The target was FluC from Bacillaceae, a fluoride-specific membrane ion channel. Its site was a long, mostly helical surface, with aromatic and aliphatic side chains in the middle and charged ones toward either end. The binder was an 85-residue minibinder that laid two helices along it.

Target sequence: MVEMIGTVAVGGFLGAISRYWLMQYIKTKIKSAMPIATLVINLSGSFLLGLTAGFQVNETLHLLFAVGFLGAYTTFSTLAVEAAELWKGKIRRIFYWYLFCSFGGGLLFAWLGYMAANIG

Starting binder: SSAEADALVVIQMIFQQQDALRKAAQVAKRRREARKAEEGASEEEIAEEEAEDRFFLEMFQFPANIQLLGVIPMLLDRQRKLAQQ

Backbone model:
Amino acid sequence: MVEMIGTVAVGGFLGAISRYWLMQYIKTKIKSAMPIATLVINLSGSFLLGLTAGFQVNETLHLLFAVGFLGAYTTFSTLAVEAAELWKGKIRRIFYWYLFCSFGGGLLFAWLGYMAANIG
Amino acid sequence: SSAEADALVVIQMIFQQQDALRKAAQVAKRRREARKAEEGASEEEIAEEEAEDRFFLEMFQFPANIQLLGVIPMLLDRQRKLAQQ
Repeated sequence: MVEMIGTVAVGGFLGAISRYWLMQYIKTKIKSAMPIATLVINLSGSFLLGLTAGFQVNETLHLLFAVGFLGAYTTFSTLAVEAAELWKGKIRRIFYWYLFCSFGGGLLFAWLGYMAANIG
Repeated sequence: SSAEADALVVIQMIFQQQDALRKAAQVAKRRREARKAEEGASEEEIAEEEAEDRFFLEMFQFPANIQLLGVIPMLLDRQRKLAQQ
């Protein structure tokens, strides 16, 4: 139990830092009504989740990456807040595309990562 | 165990989605209150806006649930493969 919590916490710390810096970087480079930074982060995180699961790594690495790192790296809170702002700002076309790309793309990329790991 | 680790992935997704819904609802509520205060919207107009915001929250939750249901078979396949080692 204590070892599991510590592993997840270390991974989570690193995941949160990675998300923060990547989000700031992308927001500096891309100005768009669609939240591209959140989309890139969550889709890349979905792919890495599938890849990690597909490699069937040991329990410690799985806790570190799938639960800890990717749990903090991906951000459903930011996705939801950005979706709410699109809805309230009446940018409904982008709202629907954002949801479709986020969740449809997330599911697709998770399975692509899983299948890619199983090819090797 | 590896089954416990996979269960934590699913549980974490559920908690993150619920937290996200709560925060999205808070954003919608703050925007409604600001409109009422700044634009003088009637109580009827605010109630209609609240109904639209409930629709938005349902639209967000539906694909989130579908994504979760898609990830579970992947993790079950992972557990099956681990059992064969």

All structures here were modelled, so every effect on binding is a prediction, not a measurement.

The first step was Q to H at position 67, in the binder's second helix, where the glutamine rested on the target's F103. It yielded a binder predicted to grip more firmly than the starting design. The histidine kept F103 and also reached the target's G106 and L107, while the binder's M59 picked up the target's F95. A flat ring probably covered this nonpolar patch better than a flexible amide. H67 was carried forward.

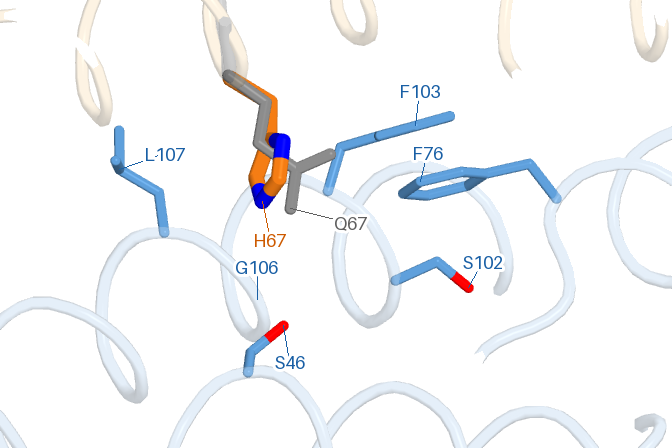
Q to H at binder position 67 near the target's F103, G106 and L107, with the old side chain gray, the new one orange and target residues blue. The close-ups each come from a single predicted structure, whose polar contacts are dashed; some don't hold up in repeat predictions, and the text doesn't count them.

Next came F to A at position 56, whose ring lay against the target's A83, A84, W87 and F95. Predicted binding went down relative to the best design so far. Alanine lost A83, and in the first helix the binder's D19 and K23 lost their hydrogen bonds to the target's S77. A methyl group presumably left too much of the hollow empty.

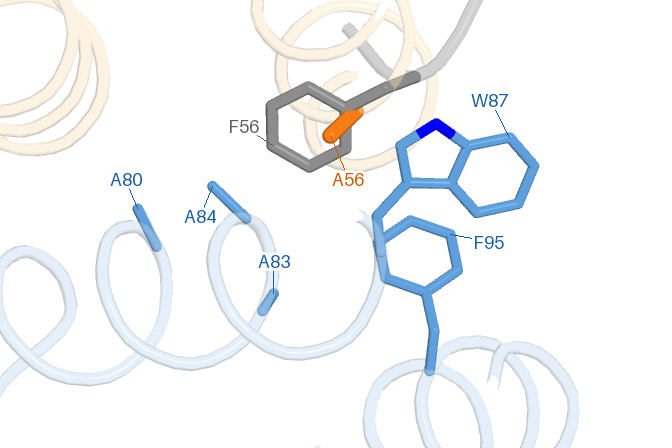
F to A at binder position 56, with the target's A83, A84, W87 and F95.

The binder was then changed by Q to N at position 12 and V to L at position 71. Q12 packed on the target's V67 and hydrogen-bonded to its backbone, while V71 only grazed the target's L107. Modelled binding was impaired. Leucine made fuller contact with L107, but asparagine lost the hydrogen bond. Its shorter reach was a plausible cause, though the mutations were not tested apart.

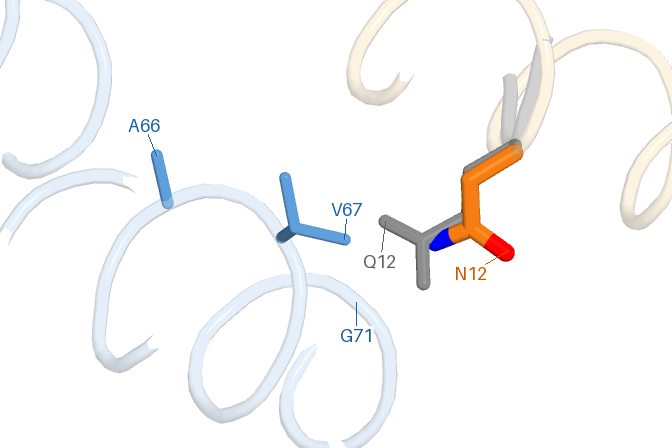
Q to N at binder position 12, with the target's A66, V67 and G71.

E to R at position 49 replaced a second-helix glutamate that formed a salt bridge with the target's K88. The computed effect was unfavorable. Arginine found no lasting partner, and the binder's D53 lost its hydrogen bond to the target's W87. The reversal had swapped an attraction for a like charge near the lysine, which likely explained the drop.

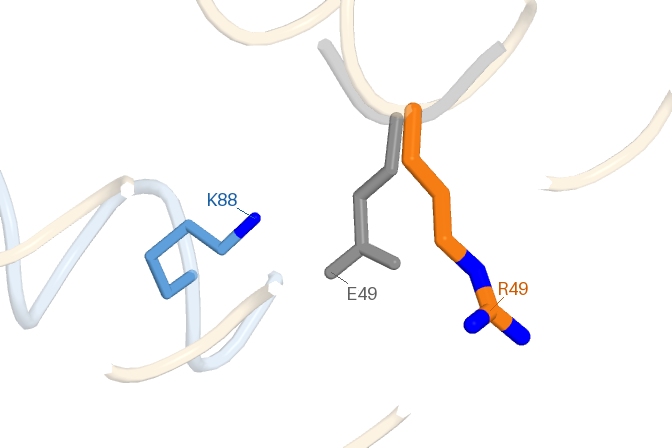
E to R at binder position 49, with the target's K88.

The following step paired F to I at position 56 with A to E at position 64. F56 occupied the hollow by the target's W87 and F95, and A64 sat against its F103. The pair probably impaired binding, and severely. No reliable complex emerged, so there were no new contacts to read. Either losing the ring or pressing a carboxylate against a phenylalanine could have been responsible.

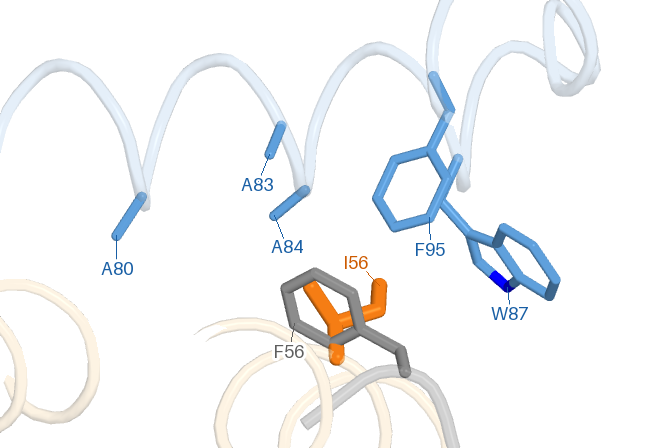
F to I at binder position 56, with the target's A83, A84, W87 and F95.

R to T at position 31 came with G to S at position 70. R31, in the first helix, leaned on the target's K88, and the backbone of G70 hydrogen-bonded to the target's W111. This binder was predicted to hold far less firmly than the best design so far. Threonine still touched K88, whereas serine met the target's L107 and lost the W111 bond. A side chain at 70 may have disturbed a close approach, but the blame could not be divided.

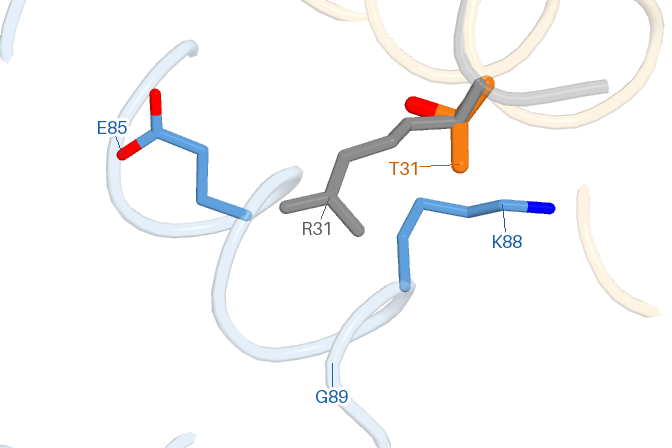
R to T at binder position 31, with the target's E85, K88 and G89.

Then came L to I at position 8 and H to Q at position 67. L8 touched the target's V67, and H67 covered its F103, G106 and L107. Binding fell in the model. Isoleucine kept V67, but glutamine retreated to F103 alone, and the binder's M59 let go of the target's F95. This mirrored the first step and pointed to the missing histidine, without clearing the isoleucine.

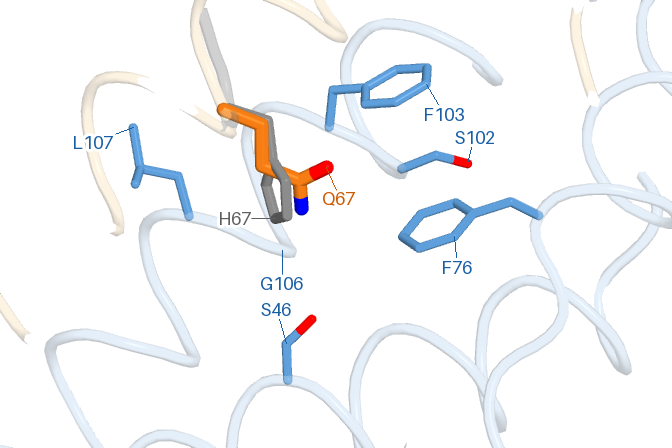
H to Q at binder position 67, with the target's F103, G106 and L107.

Near the start of the first helix, D to L at position 6 changed an aspartate that hydrogen-bonded to the target's H62. What followed was a large predicted impairment, with the binder no longer convincingly placed. Leucine is similar in shape but cannot accept a hydrogen bond, so this polar contact may have helped to fix the end of the helix.

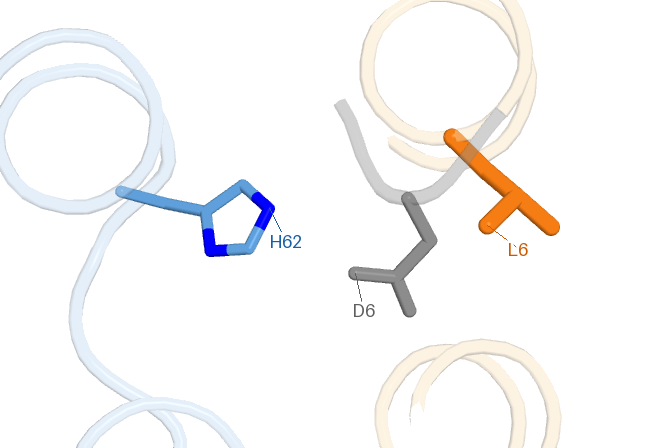
D to L at binder position 6, with the target's H62.

E to A at position 49 returned to the glutamate that paired with the target's K88. The modelled effect was unfavorable. Alanine made no stable contact, and a new one between the binder's F60 and the target's A83 did not compensate. Since a neutral replacement suffered as well as a positive one, the lost salt bridge was the simplest explanation for both.

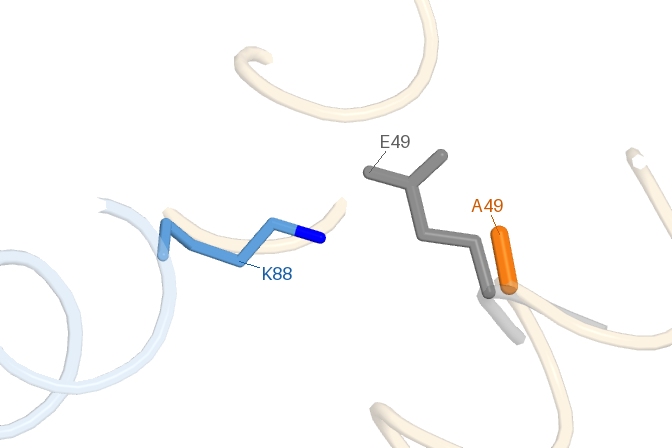
E to A at binder position 49, with the target's K88.

R to A at position 78 came late in the second helix. The arginine hydrogen-bonded to the backbone of the target's A53 and V57, packed on A53, H62 and Y114, and bonded to Y114 through its own backbone. The mutation probably weakened binding a great deal, and the model gave no trustworthy arrangement. In this design, at least, the long side chain seemed to help tie down that end.

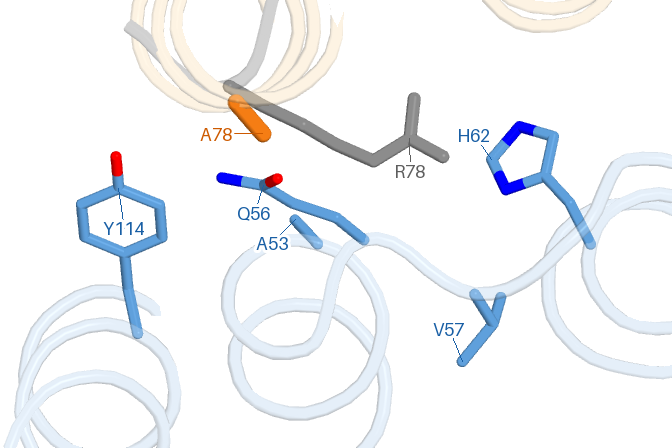
R to A at binder position 78, with the target's A53, V57, H62 and Y114.

The next step combined R to H at position 31 and P to L at position 63. R31 lay on the target's K88, and P63, within the second helix, touched its F103. The resulting binder was expected to grip more firmly than the best design so far. Histidine kept K88 and added a hydrogen bond to the target's E85, while leucine spread over the target's L99, F100 and F103. Histidine probably eased the crowding of positive charge, and leucine suits both a helix and a greasy surface better than proline. Neither could be credited alone, and both were carried forward.

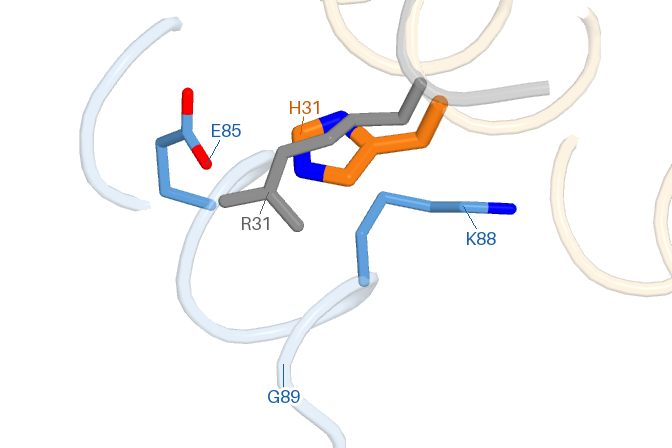
R to H at binder position 31, with the target's E85 and K88.

F to L at position 60 was tried with R to H at position 78. F60 packed on the target's A80, L99 and F103, and R78 on its A53, H62 and Y114. Computed binding dropped sharply. Leucine lost L99, and the binder's A64 came off F103. Histidine gained the target's Q56 but gave up H62 and the hydrogen bond to the A53 backbone. Thinner central packing may have mattered, although either mutation could have contributed.

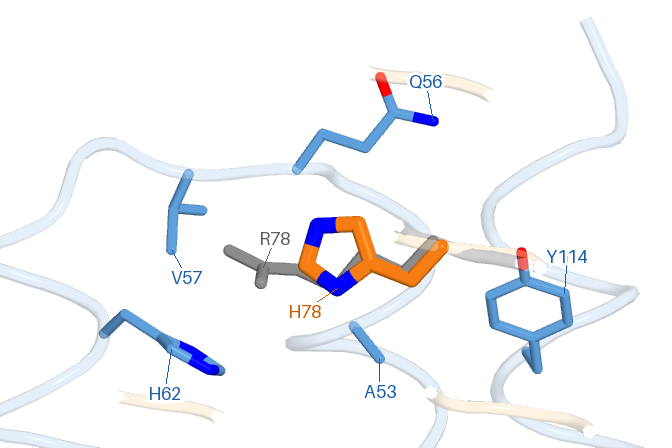
R to H at binder position 78, with the target's A53, Q56, H62 and Y114.

The binder was next altered by M to I at position 74, where methionine lay among the target's G50, A110, W111 and Y114. No net effect on binding was predicted. Isoleucine kept all but G50, and the binder's P73 and K81 gained contacts as R78 shed some. Another hydrophobic residue apparently served about as well, and methionine stayed.

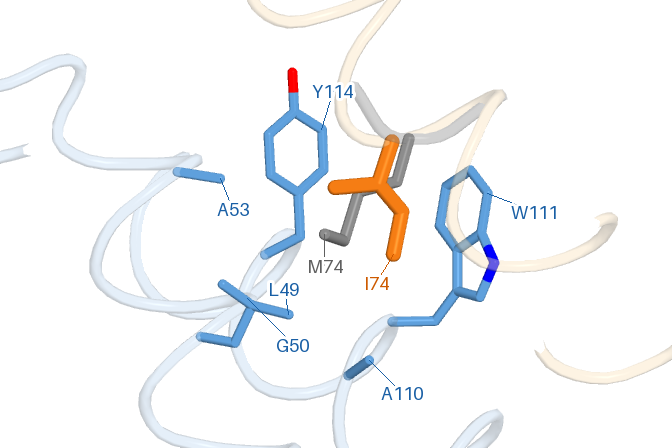
M to I at binder position 74, with the target's G50, A110, W111 and Y114.

S to K at position 1 and L to T at position 82 touched both ends of the binder. The backbone of S1 hydrogen-bonded to the target's E59, and L82 rested on the target's Q56. The predicted effect was unfavorable. Both new residues only brushed those partners, and lysine formed no salt bridge despite the nearby acid. Loosening at either end could have accounted for it.

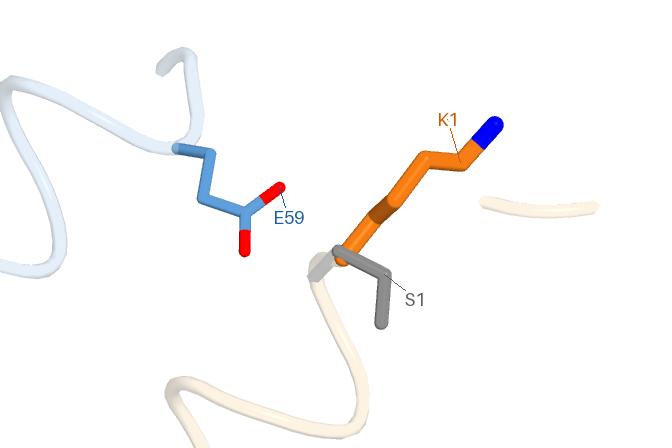
S to K at binder position 1, with the target's E59.

R to T at position 30 was then paired with R to A at position 78. R30 had no steady hold on the target, while R78 engaged its A53, H62 and Y114. Together they probably made little difference to binding, and neither was kept. T30 stayed unengaged. A78 retained A53 and Y114 and added a backbone hydrogen bond to the target's Q56, and the binder's V9 settled on the target's L49, A66 and V67. The contacts did not fully explain the contrast with the earlier alanine. The gains at 31 and 63, or T30 itself, may have made the arginine dispensable.

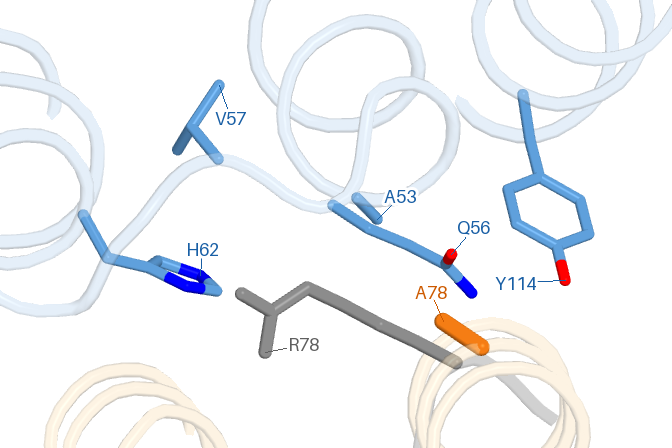
R to A at binder position 78, with the target's A53, Q56, H62 and Y114.

D to A at position 19 replaced a first-helix aspartate hydrogen-bonded to the target's S77. This binder was modelled as gripping about as firmly as the best design so far, and was not adopted. Both position 19 and the binder's K23 lost their bonds to S77. Those bonds were presumably worth little, perhaps because water could satisfy the same groups.

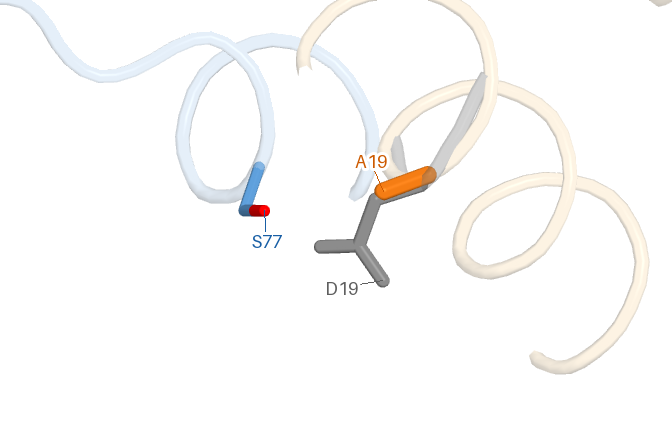
D to A at binder position 19, with the target's S77.

A to K at position 24 came with L to K at position 82. A24 sat against the target's A80, and L82 against its Q56. Predicted binding went down steeply. K24 lay on the target's A84 instead, the binder's V27 lost the target's V81 and A84, and K82 hardly reached Q56. A long charged residue may have pried open a snug helix contact, though the change at 82 could have shared the blame.

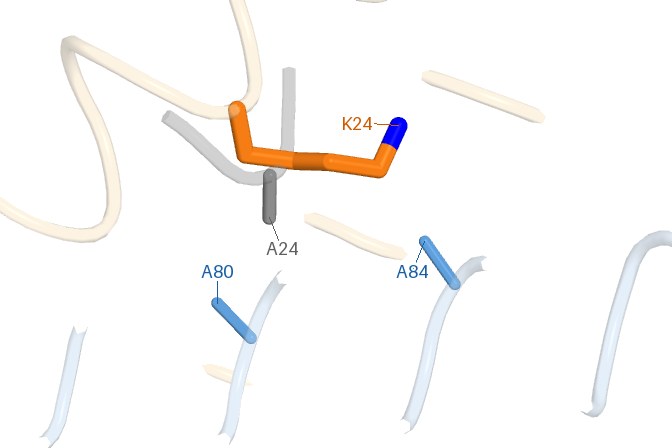
A to K at binder position 24, with the target's A80 and A84.

Another step made L to M at position 8, where leucine now only skimmed the target's L63 and V67. The computed result was no net change. Methionine packed on both and reached the target's M4, but extra contact at this edge seemed to buy little, perhaps offset by ordering a flexible chain. Leucine was retained.

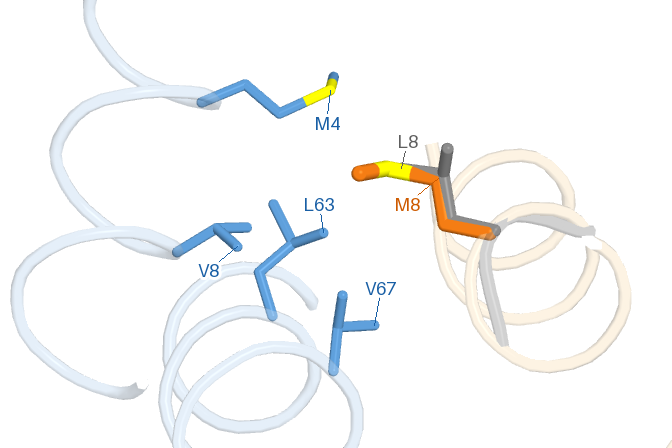
L to M at binder position 8, with the target's M4, L63 and V67.

Q to I at position 16 was combined with G to Y at position 70. Q16 hydrogen-bonded to the backbone of the target's G71, and G70 to its W111. The modelled effect was strongly unfavorable. Isoleucine packed on the target's F76 and tyrosine on its L107, but both hydrogen bonds went, and the binder's L63 and A64 slipped off the target's F100 and F103, respectively. As with serine, a side chain at 70 may have displaced the helix, though neither was tested alone.

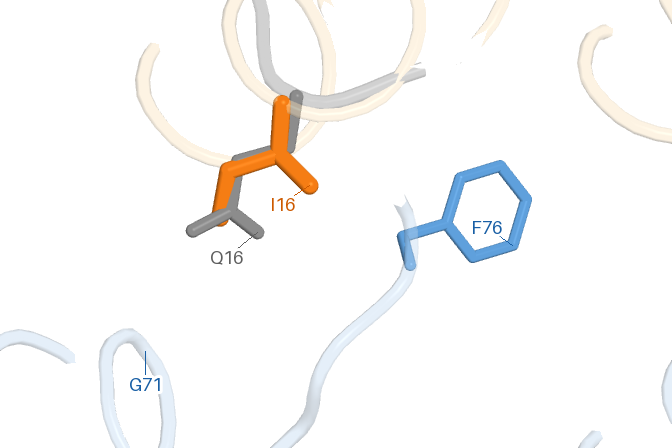
Q to I at binder position 16, with the target's G71 and F76.

The best design overall carried Q to H at position 67, R to H at position 31 and P to L at position 63. It was predicted to bind far better than the start, with a confidently modelled interface.

Final binder: SSAEADALVVIQMIFQQQDALRKAAQVAKRHREARKAEEGASEEEIAEEEAEDRFFLEMFQFLANIHLLGVIPMLLDRQRKLAQQ

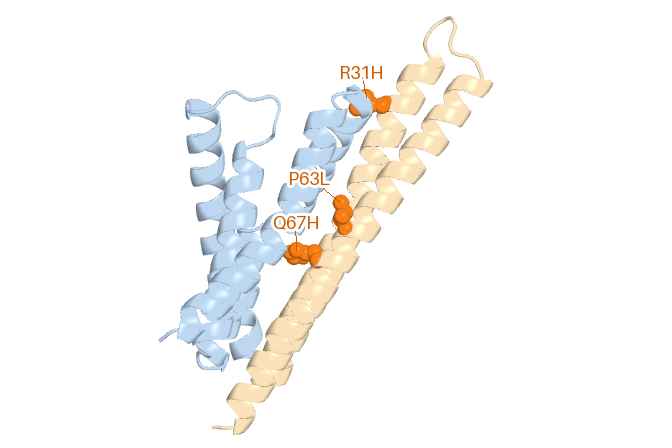
The final complex, with the target pale blue, the binder pale orange and the side chains that differ from the start as orange spheres.

The predictions favored a second helix that covered the target's nonpolar stripe from W87 through F103 to Y114. That meant a large ring at binder position 56, histidine over glutamine at 67, and a hydrophobic residue at 74, either methionine or isoleucine. They also supported F60, L63 and H31, though only through paired mutations.

Polar contacts were unequal in the models. D6, facing the target's H62, mattered greatly, while D19 was expendable. An acid at 49 was preferred near the target's K88, although that salt bridge was not evident in the final complex. The need for R78 depended on the rest of the design. More tentatively, the predictions favored keeping Q12 and Q16 to reach the target's backbone, S1 and L82 at the ends, and small residues at 24, 64 and 70. The changes to avoid were stripping the ring from 56, making 6 nonpolar, removing the acid at 49 and, probably, putting bulk or charge where the helices came closest to the target.